Side-chain swaps in a minibinder against a predicted ester cyclase

The target is a predicted ester cyclase from Bacteroidota.

Target sequence: MTHKTVIASSAKEIVLSCVKAINEQDFKIARTFVDDDMQFIGVMGSRDGAQAYFDDMEKMKLKYDVKKAIAEGDDVCLLYDLQISGKTIFGCGWYHVEDEKITSLKVIFDPRPLL

Starting binder sequence: SEREELARRIHLRLFKEAKQMAKDGMSADKIEDEVLNFKAFLDFQGLSNEELYQMIMDYIESLRN

Predicted starting complex, target first:
């Protein structure tokens, strides 16, 4: 029996493609990897929905230098340095992917360079 | 709260840096751009402090006089 398998993008590929688009400031493309109802959880606050998330991302001039991407099923952990306003901030993002769309992101970062 | 204290410490550092940028000869417009970008990041993370942010912006505006 021939098993027909459709090769879907992995969770890791979805997340890395989104981050690459953000680094290129192509937020139209970046938005295509994100579910409309995506939940963003920052260190102390949150954003509900992709529109709110991207409204903020478009205002910031963040650049991600991804150091490691680790995936387990539909969960992806990125370890990175963020560049913002001349500062380098080490951080981590925990992405969840469903149906090839990012549905949630929770982040942490090392605040010491800011103190 | 710990969030409020962290946000306060970060904003006090930002205020100190804005003053140093001015001492180093950076224009008020450039200082404002740096502060605005970083404020967007802090708001995004839930680390706002609007009182201190307004004090920083008032300081920057004073440089234009």
């Amino acid at each position: 029996m021939t098993h027909k398998t459709v090769i879907a993008s992995s969770a890791k590929e979805i997340v890395l493609s989104c981050v690459k688009a953000i680094n290129e400031q192509d937020f139209k493309i970046a938005r295509t990897f994100v579910d409309d109802d995506m939940q963003f959880i920052g260190v102390m606050g949150s954003r509900d929905g992709a529109q709110a998330y991207f409204d903020d991302m478009e205002k910031m001039k963040l650049k991600y230098d991804v150091k490691k991407a680790i995936a387990e099923g539909d969960d992806v952990c990125l370890l990175y340095d963020l560049q913002i306003s001349g500062k380098t901030i080490f951080g981590c993002g925990w992405y969840h992917v469903e149906d090839e769309k990012i549905t949630s992101l929770k982040v942490i970062f090392d605040p010491r360079p800011l103190l | 709260s710990e969030r409020e204290e962290l946000a306060r410490r970060i904003h006090l550092r930002l205020f100190k840096e804005a003053k140093q940028m001015a001492k180093d000869g950076m224009s008020a417009d450039k200082i404002e751009d740096e502060v605005l970008n970083f404020k967007a990041f802090l708001d995004f993370q839930g680390l706002s402090n609007e009182e201190l942010y307004q004090m920083i912006m008032d300081y920057i505006e004073s440089l234009r006089n």

All structures and binding effects here are computed, and would need confirming by experiment.

Q: What does R3Q do in the binder's first helix?

A: It is predicted to be neutral, so the starting design remains the running best. Glutamine rests against target M44 as arginine does, suggesting that this contact needs no positive charge.

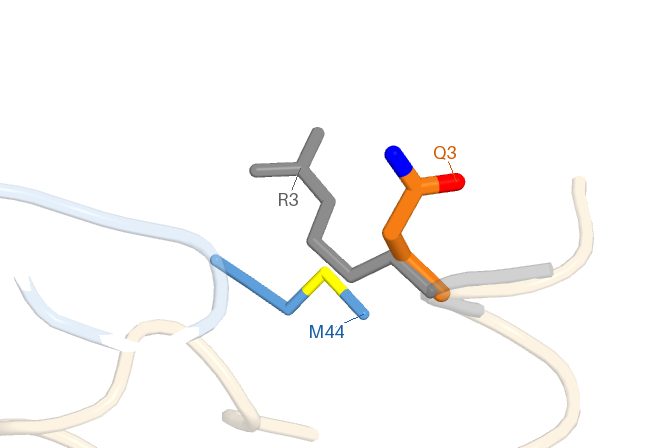
R3Q beside target M44, with the old side chain gray, the new one orange and the target blue. These views use one predicted model apiece and draw its polar contacts as dashes; the discussion ignores those that don't recur across predictions.

Q: How do F38S and D43P fare in helix 2?

A: Predicted binding is weaker, and both are dropped. Binder F38 lies against target I84, S85, K87 and L114, while binder D43 hydrogen-bonds through its backbone to target R47. The variant cannot be placed reliably, but serine probably sacrifices nonpolar contact, and proline may distort the helix.

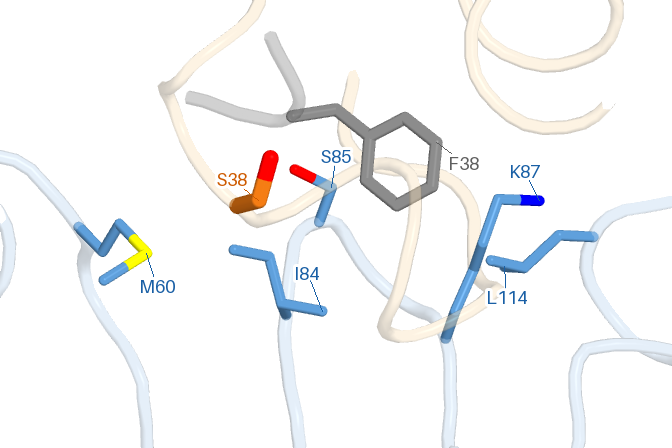
F38S overlaid on the earlier pose, with target M60, I84, S85, K87 and L114.

Q: What about R3M, E17W and L47D?

A: The trio is predicted to be deleterious and is set aside. Its binding position is uncertain. Tryptophan cannot keep binder E17's salt bridge to target K87, and aspartate puts a charge where the binder's loop residue L47 meets target M44. Either could contribute.

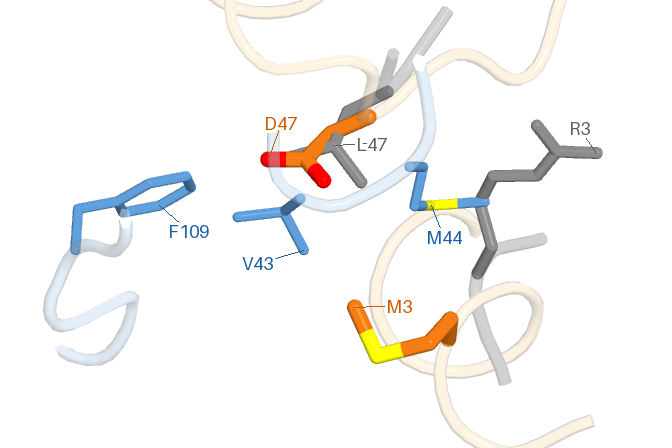
L47D and R3M near target V43, M44 and F109.

Q: What happens with R9K and Q45F?

A: Predicted binding is about the same, and neither is kept. Binder K9 only grazes target L115, which arginine lies against. Binder F45 adds packing with target F40, G42, V43 and V107 but loses hydrogen bonds to the backbone of target V43 and G45, possibly an even trade.

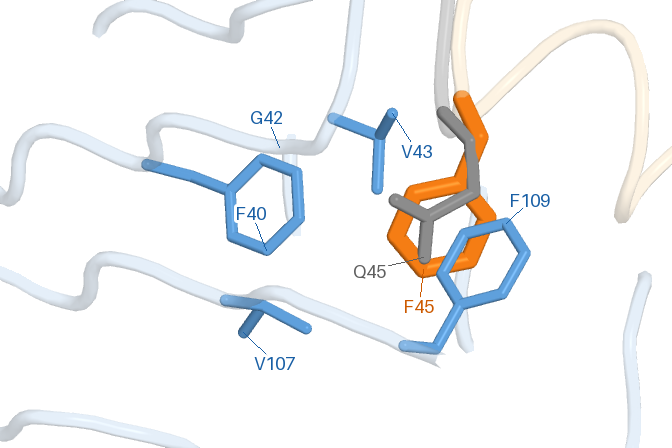
Q45F among target F40, G42, V43, V107 and F109.

Q: How does Q45K with L47M compare?

A: The modelled interaction gets weaker, so the running best stands. Binder Q45 touches target F109 and bonds to the target backbone, while binder L47 meets target M44. A lysine charge may suit this largely nonpolar patch poorly, though the variant's contacts are unresolved.

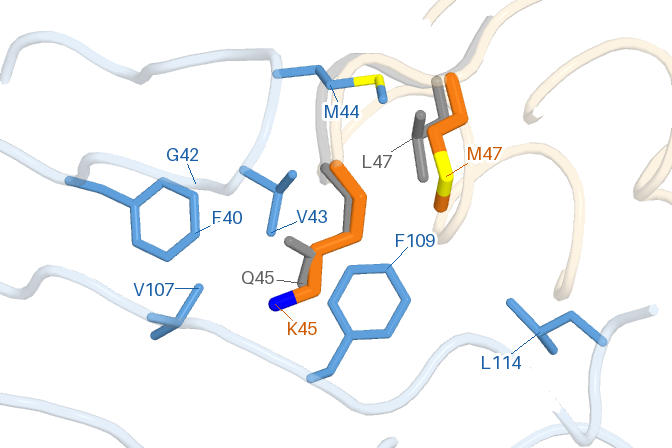
Q45K and L47M with nearby target residues, including V43, M44 and F109.

Q: What does F41M do alone?

A: It is predicted to destabilize the complex, and phenylalanine stays. Binder F41, on helix 2, sits among target M60, I84, I89 and F109. No dependable arrangement emerges for methionine, but this hydrophobic cluster seems to prefer a broad, rigid ring.

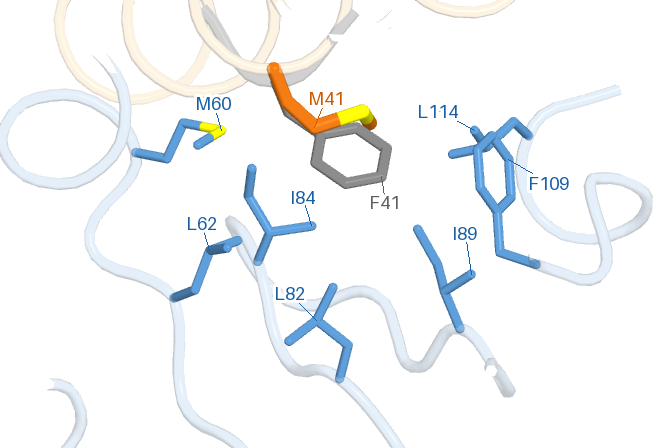
F41M with surrounding target residues, including M60, I84, I89 and F109.

Q: What comes of combining A40F, Q45F and E50D?

A: The combination is predicted to be neutral and is not adopted. Binder position 40 touches target K59 with either side chain, and binder F45 again exchanges hydrogen bonds for packing. Binder position 50, on helix 3, makes no lasting target contact.

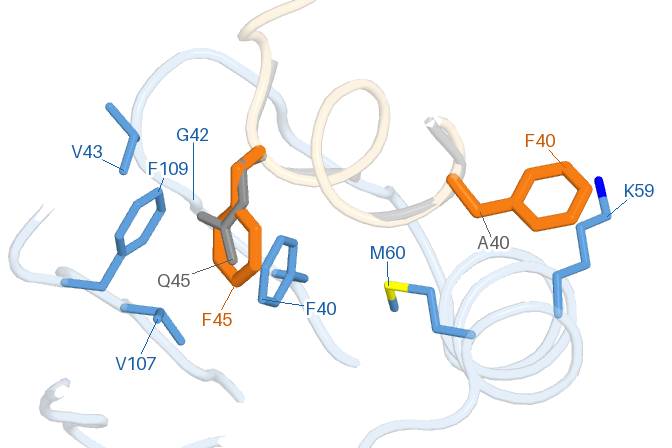
Q45F and A40F near target residues including F40, V43, K59 and F109.

Q: And R3Y, I10W and F44Y together?

A: They give a predicted loss and are discarded. Binder I10 touches target L114, and binder F44 nestles among target F40, Y53, D56, M57 and M60. Larger side chains might crowd either site, but without a trustworthy structure the cause stays open.

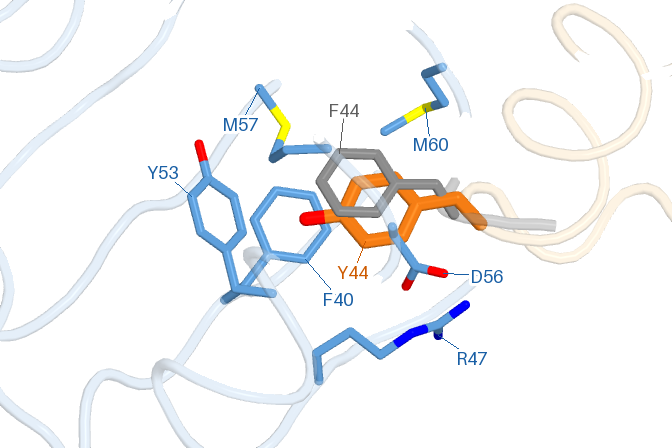
F44Y among target F40, R47, Y53, D56, M57 and M60.

Q: What is the effect of F38K with G46I?

A: Predicted binding weakens, leaving the starting design ahead. The variant's placement is unclear. Lysine removes the ring that meets target I84 and L114, and isoleucine may strain the binder loop where glycine skims target M44 and G45.

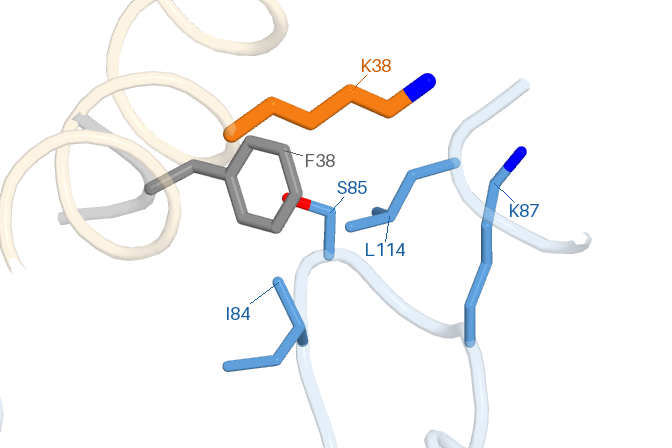
F38K beside target I84, S85, K87 and L114.

Q: What does F44M do in helix 2?

A: It brings a large predicted gain and becomes the running best. Binder M44 touches the same target residues as phenylalanine: F40, Y53, D56, M57 and M60. Elsewhere, binder N37, F41 and Q45 gain packing with target K61, L82 and V43, respectively. The flexible side chain may fit this pocket better and let the helix settle.

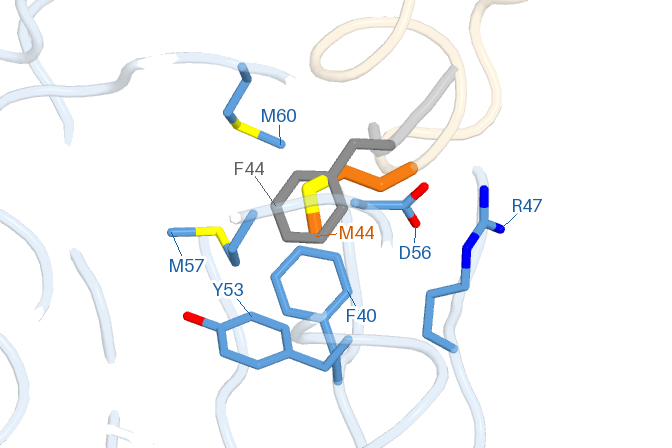
F44M among target F40, R47, Y53, D56, M57 and M60.

Q: With F44M in place, how does D43L fare?

A: It is predicted to be deleterious, so aspartate stays. Either side chain only brushes target R47. Binder Q45 loses its packing with target V43, while binder E34 gains a hydrogen bond to target S85. These contacts do not clearly explain the result, though a negative charge near the arginine may help.

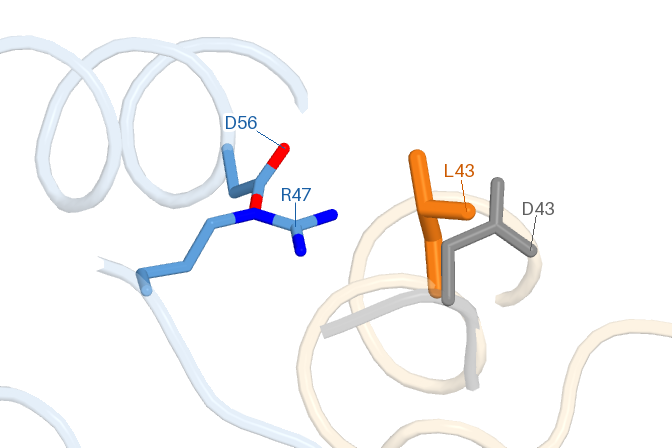
D43L near target R47 and D56.

Q: What do R3Y, E34L and N37P do together?

A: The modelled interaction gets stronger, and all three join the running best. Binder Y3 still meets target M44, and binder L34 keeps the packing and backbone hydrogen bond with target S85. Binder P37 retains target M60 and trades target K61 for I84, a plausibly better nonpolar match. Binder L47 shifts from target M44 to F109, and binder F41 leaves target L82. No single swap can take the credit.

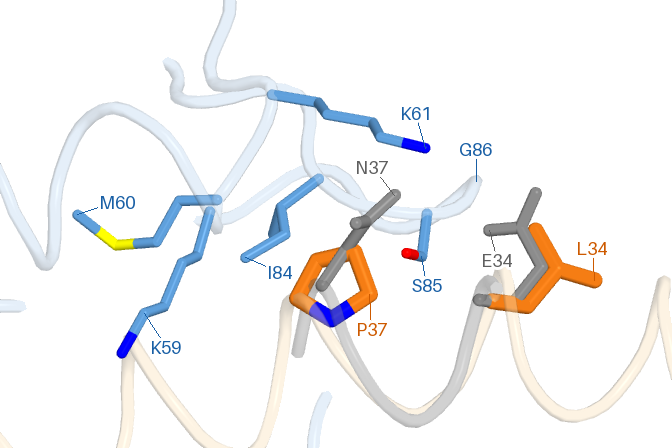
N37P and E34L with target K59, M60, K61, I84, S85 and G86.

Q: How about F41R with L42S?

A: Predicted binding is far weaker, and the pair is rejected. Although the new contacts are unknown, arginine would bring a charge into the hydrophobic cluster around target I89 and F109. Binder L42 hardly reaches target L114, so serine might matter more to the binder's own fold.

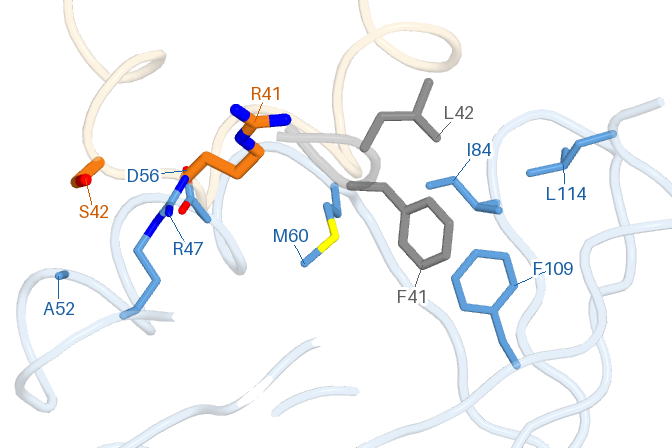
F41R and L42S overlaid on the earlier pose, with target residues including M60, I84, F109 and L114.

Q: What does the binder swap M44W do?

A: It is predicted to destabilize the complex, so methionine stays. Tryptophan occupies the same pocket, picking up target M57 and L62 and losing target R47. Binder Y3 and L6 gain contacts, but binder P37 parts from target I84 and binder F38 from target S85. The bulky ring may displace helix 2, consistent with phenylalanine also trailing methionine.

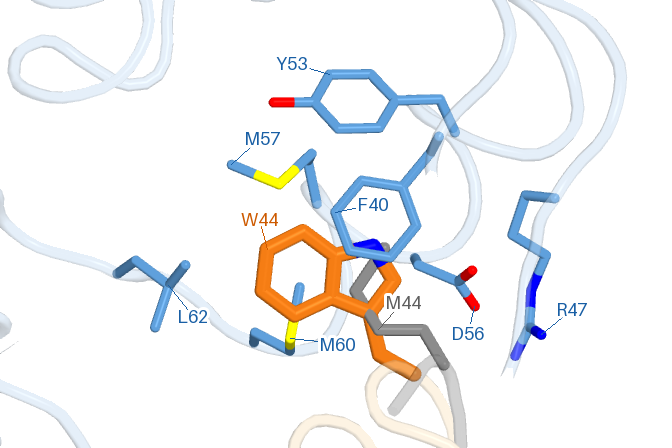
M44W among target F40, R47, Y53, D56, M57, M60 and L62.

Q: What follows from I10T and D43K?

A: The result is a large predicted loss, and neither is kept. Threonine offers target L114 less nonpolar surface, and lysine may repel target R47. Both explanations are inferences, since the variant has no well-defined binding position.

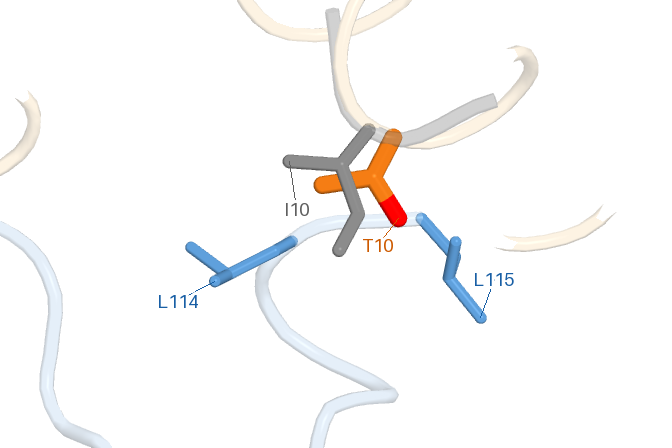
I10T overlaid on the earlier pose, beside target L114 and L115.

Q: How do E17D and F38M perform?

A: They are predicted to stabilize the complex, and both enter the running best. Binder D17 preserves the salt bridge to target K87. Binder M38 no longer touches that lysine, but keeps target I84, S85 and L114 and adds a backbone hydrogen bond to S85. Binder Y3 gains target V43, while binder P37 loses target I84. Methionine may adapt well here, though neither swap is tested alone.

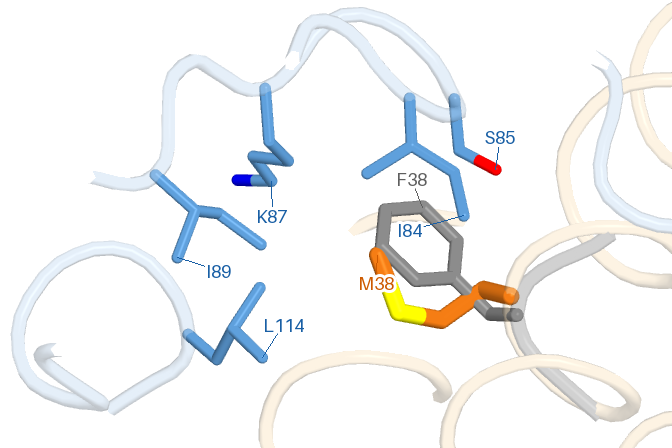
F38M beside target I84, S85, K87, I89 and L114.

Q: What does G46Q do in the loop after helix 2?

A: The modelled interaction gets weaker, and glycine is retained. Glutamine presses against target M44 and G45, which glycine only skims, and binder L47 regains target M44. However, binder Q45 loses its backbone hydrogen bond with target G45, and binder M44 loses target R47. Glycine may allow the two backbones a closer approach.

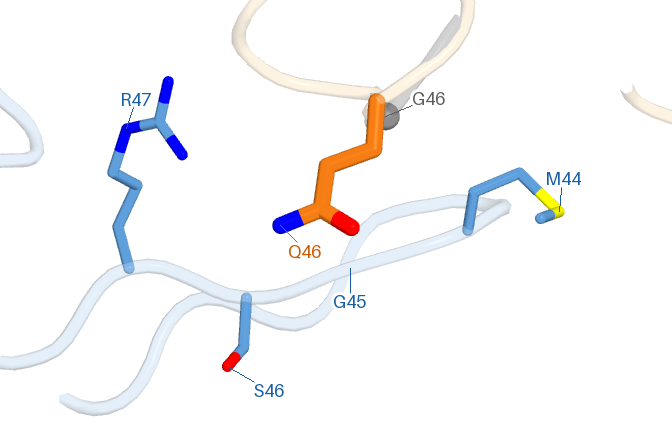
G46Q beside target M44, G45, S46 and R47.

The best design overall carries R3Y, E17D, E34L, N37P, F38M and F44M, and its predicted binding is far stronger than the starting design's.

Final binder sequence: SEYEELARRIHLRLFKDAKQMAKDGMSADKIEDLVLPMKAFLDMQGLSNEELYQMIMDYIESLRN

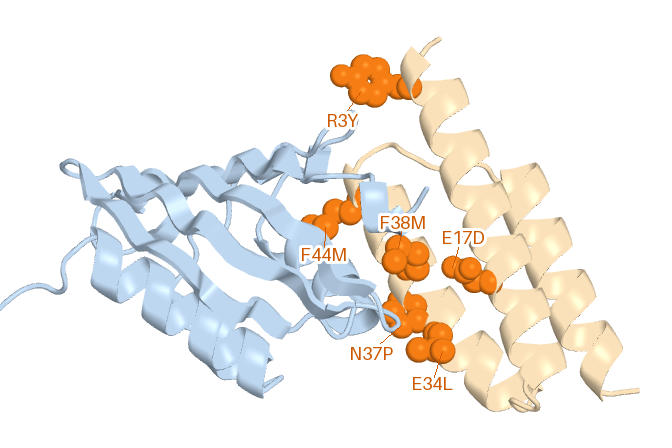
The final complex, with the target pale blue, the binder pale orange and the changed side chains as orange spheres.

The predictions favor a mostly hydrophobic interface carried by binder helix 2. Its clearest preferences are methionine at 44, in the pocket lined by target F40, Y53 and M60, and phenylalanine at 41, against target I84, I89 and F109. A sizeable nonpolar residue suits binder position 38, while binder Y3, L34 and P37 are supported only as a group. Binder position 45 accepts either hydrogen-bonding glutamine or well-packed phenylalanine.

Around that core, the favored binders keep an acidic residue at 17 for target K87, isoleucine at 10 for target L114, aspartate at 43 and glycine at 46. The predictions argue against aromatic bulk at binder position 44 and larger residues at 46. Less certainly, because the evidence comes from combined swaps, they also disfavor positive charges at binder positions 38, 41, 43 and 45, and small polar residues in place of hydrophobic contacts.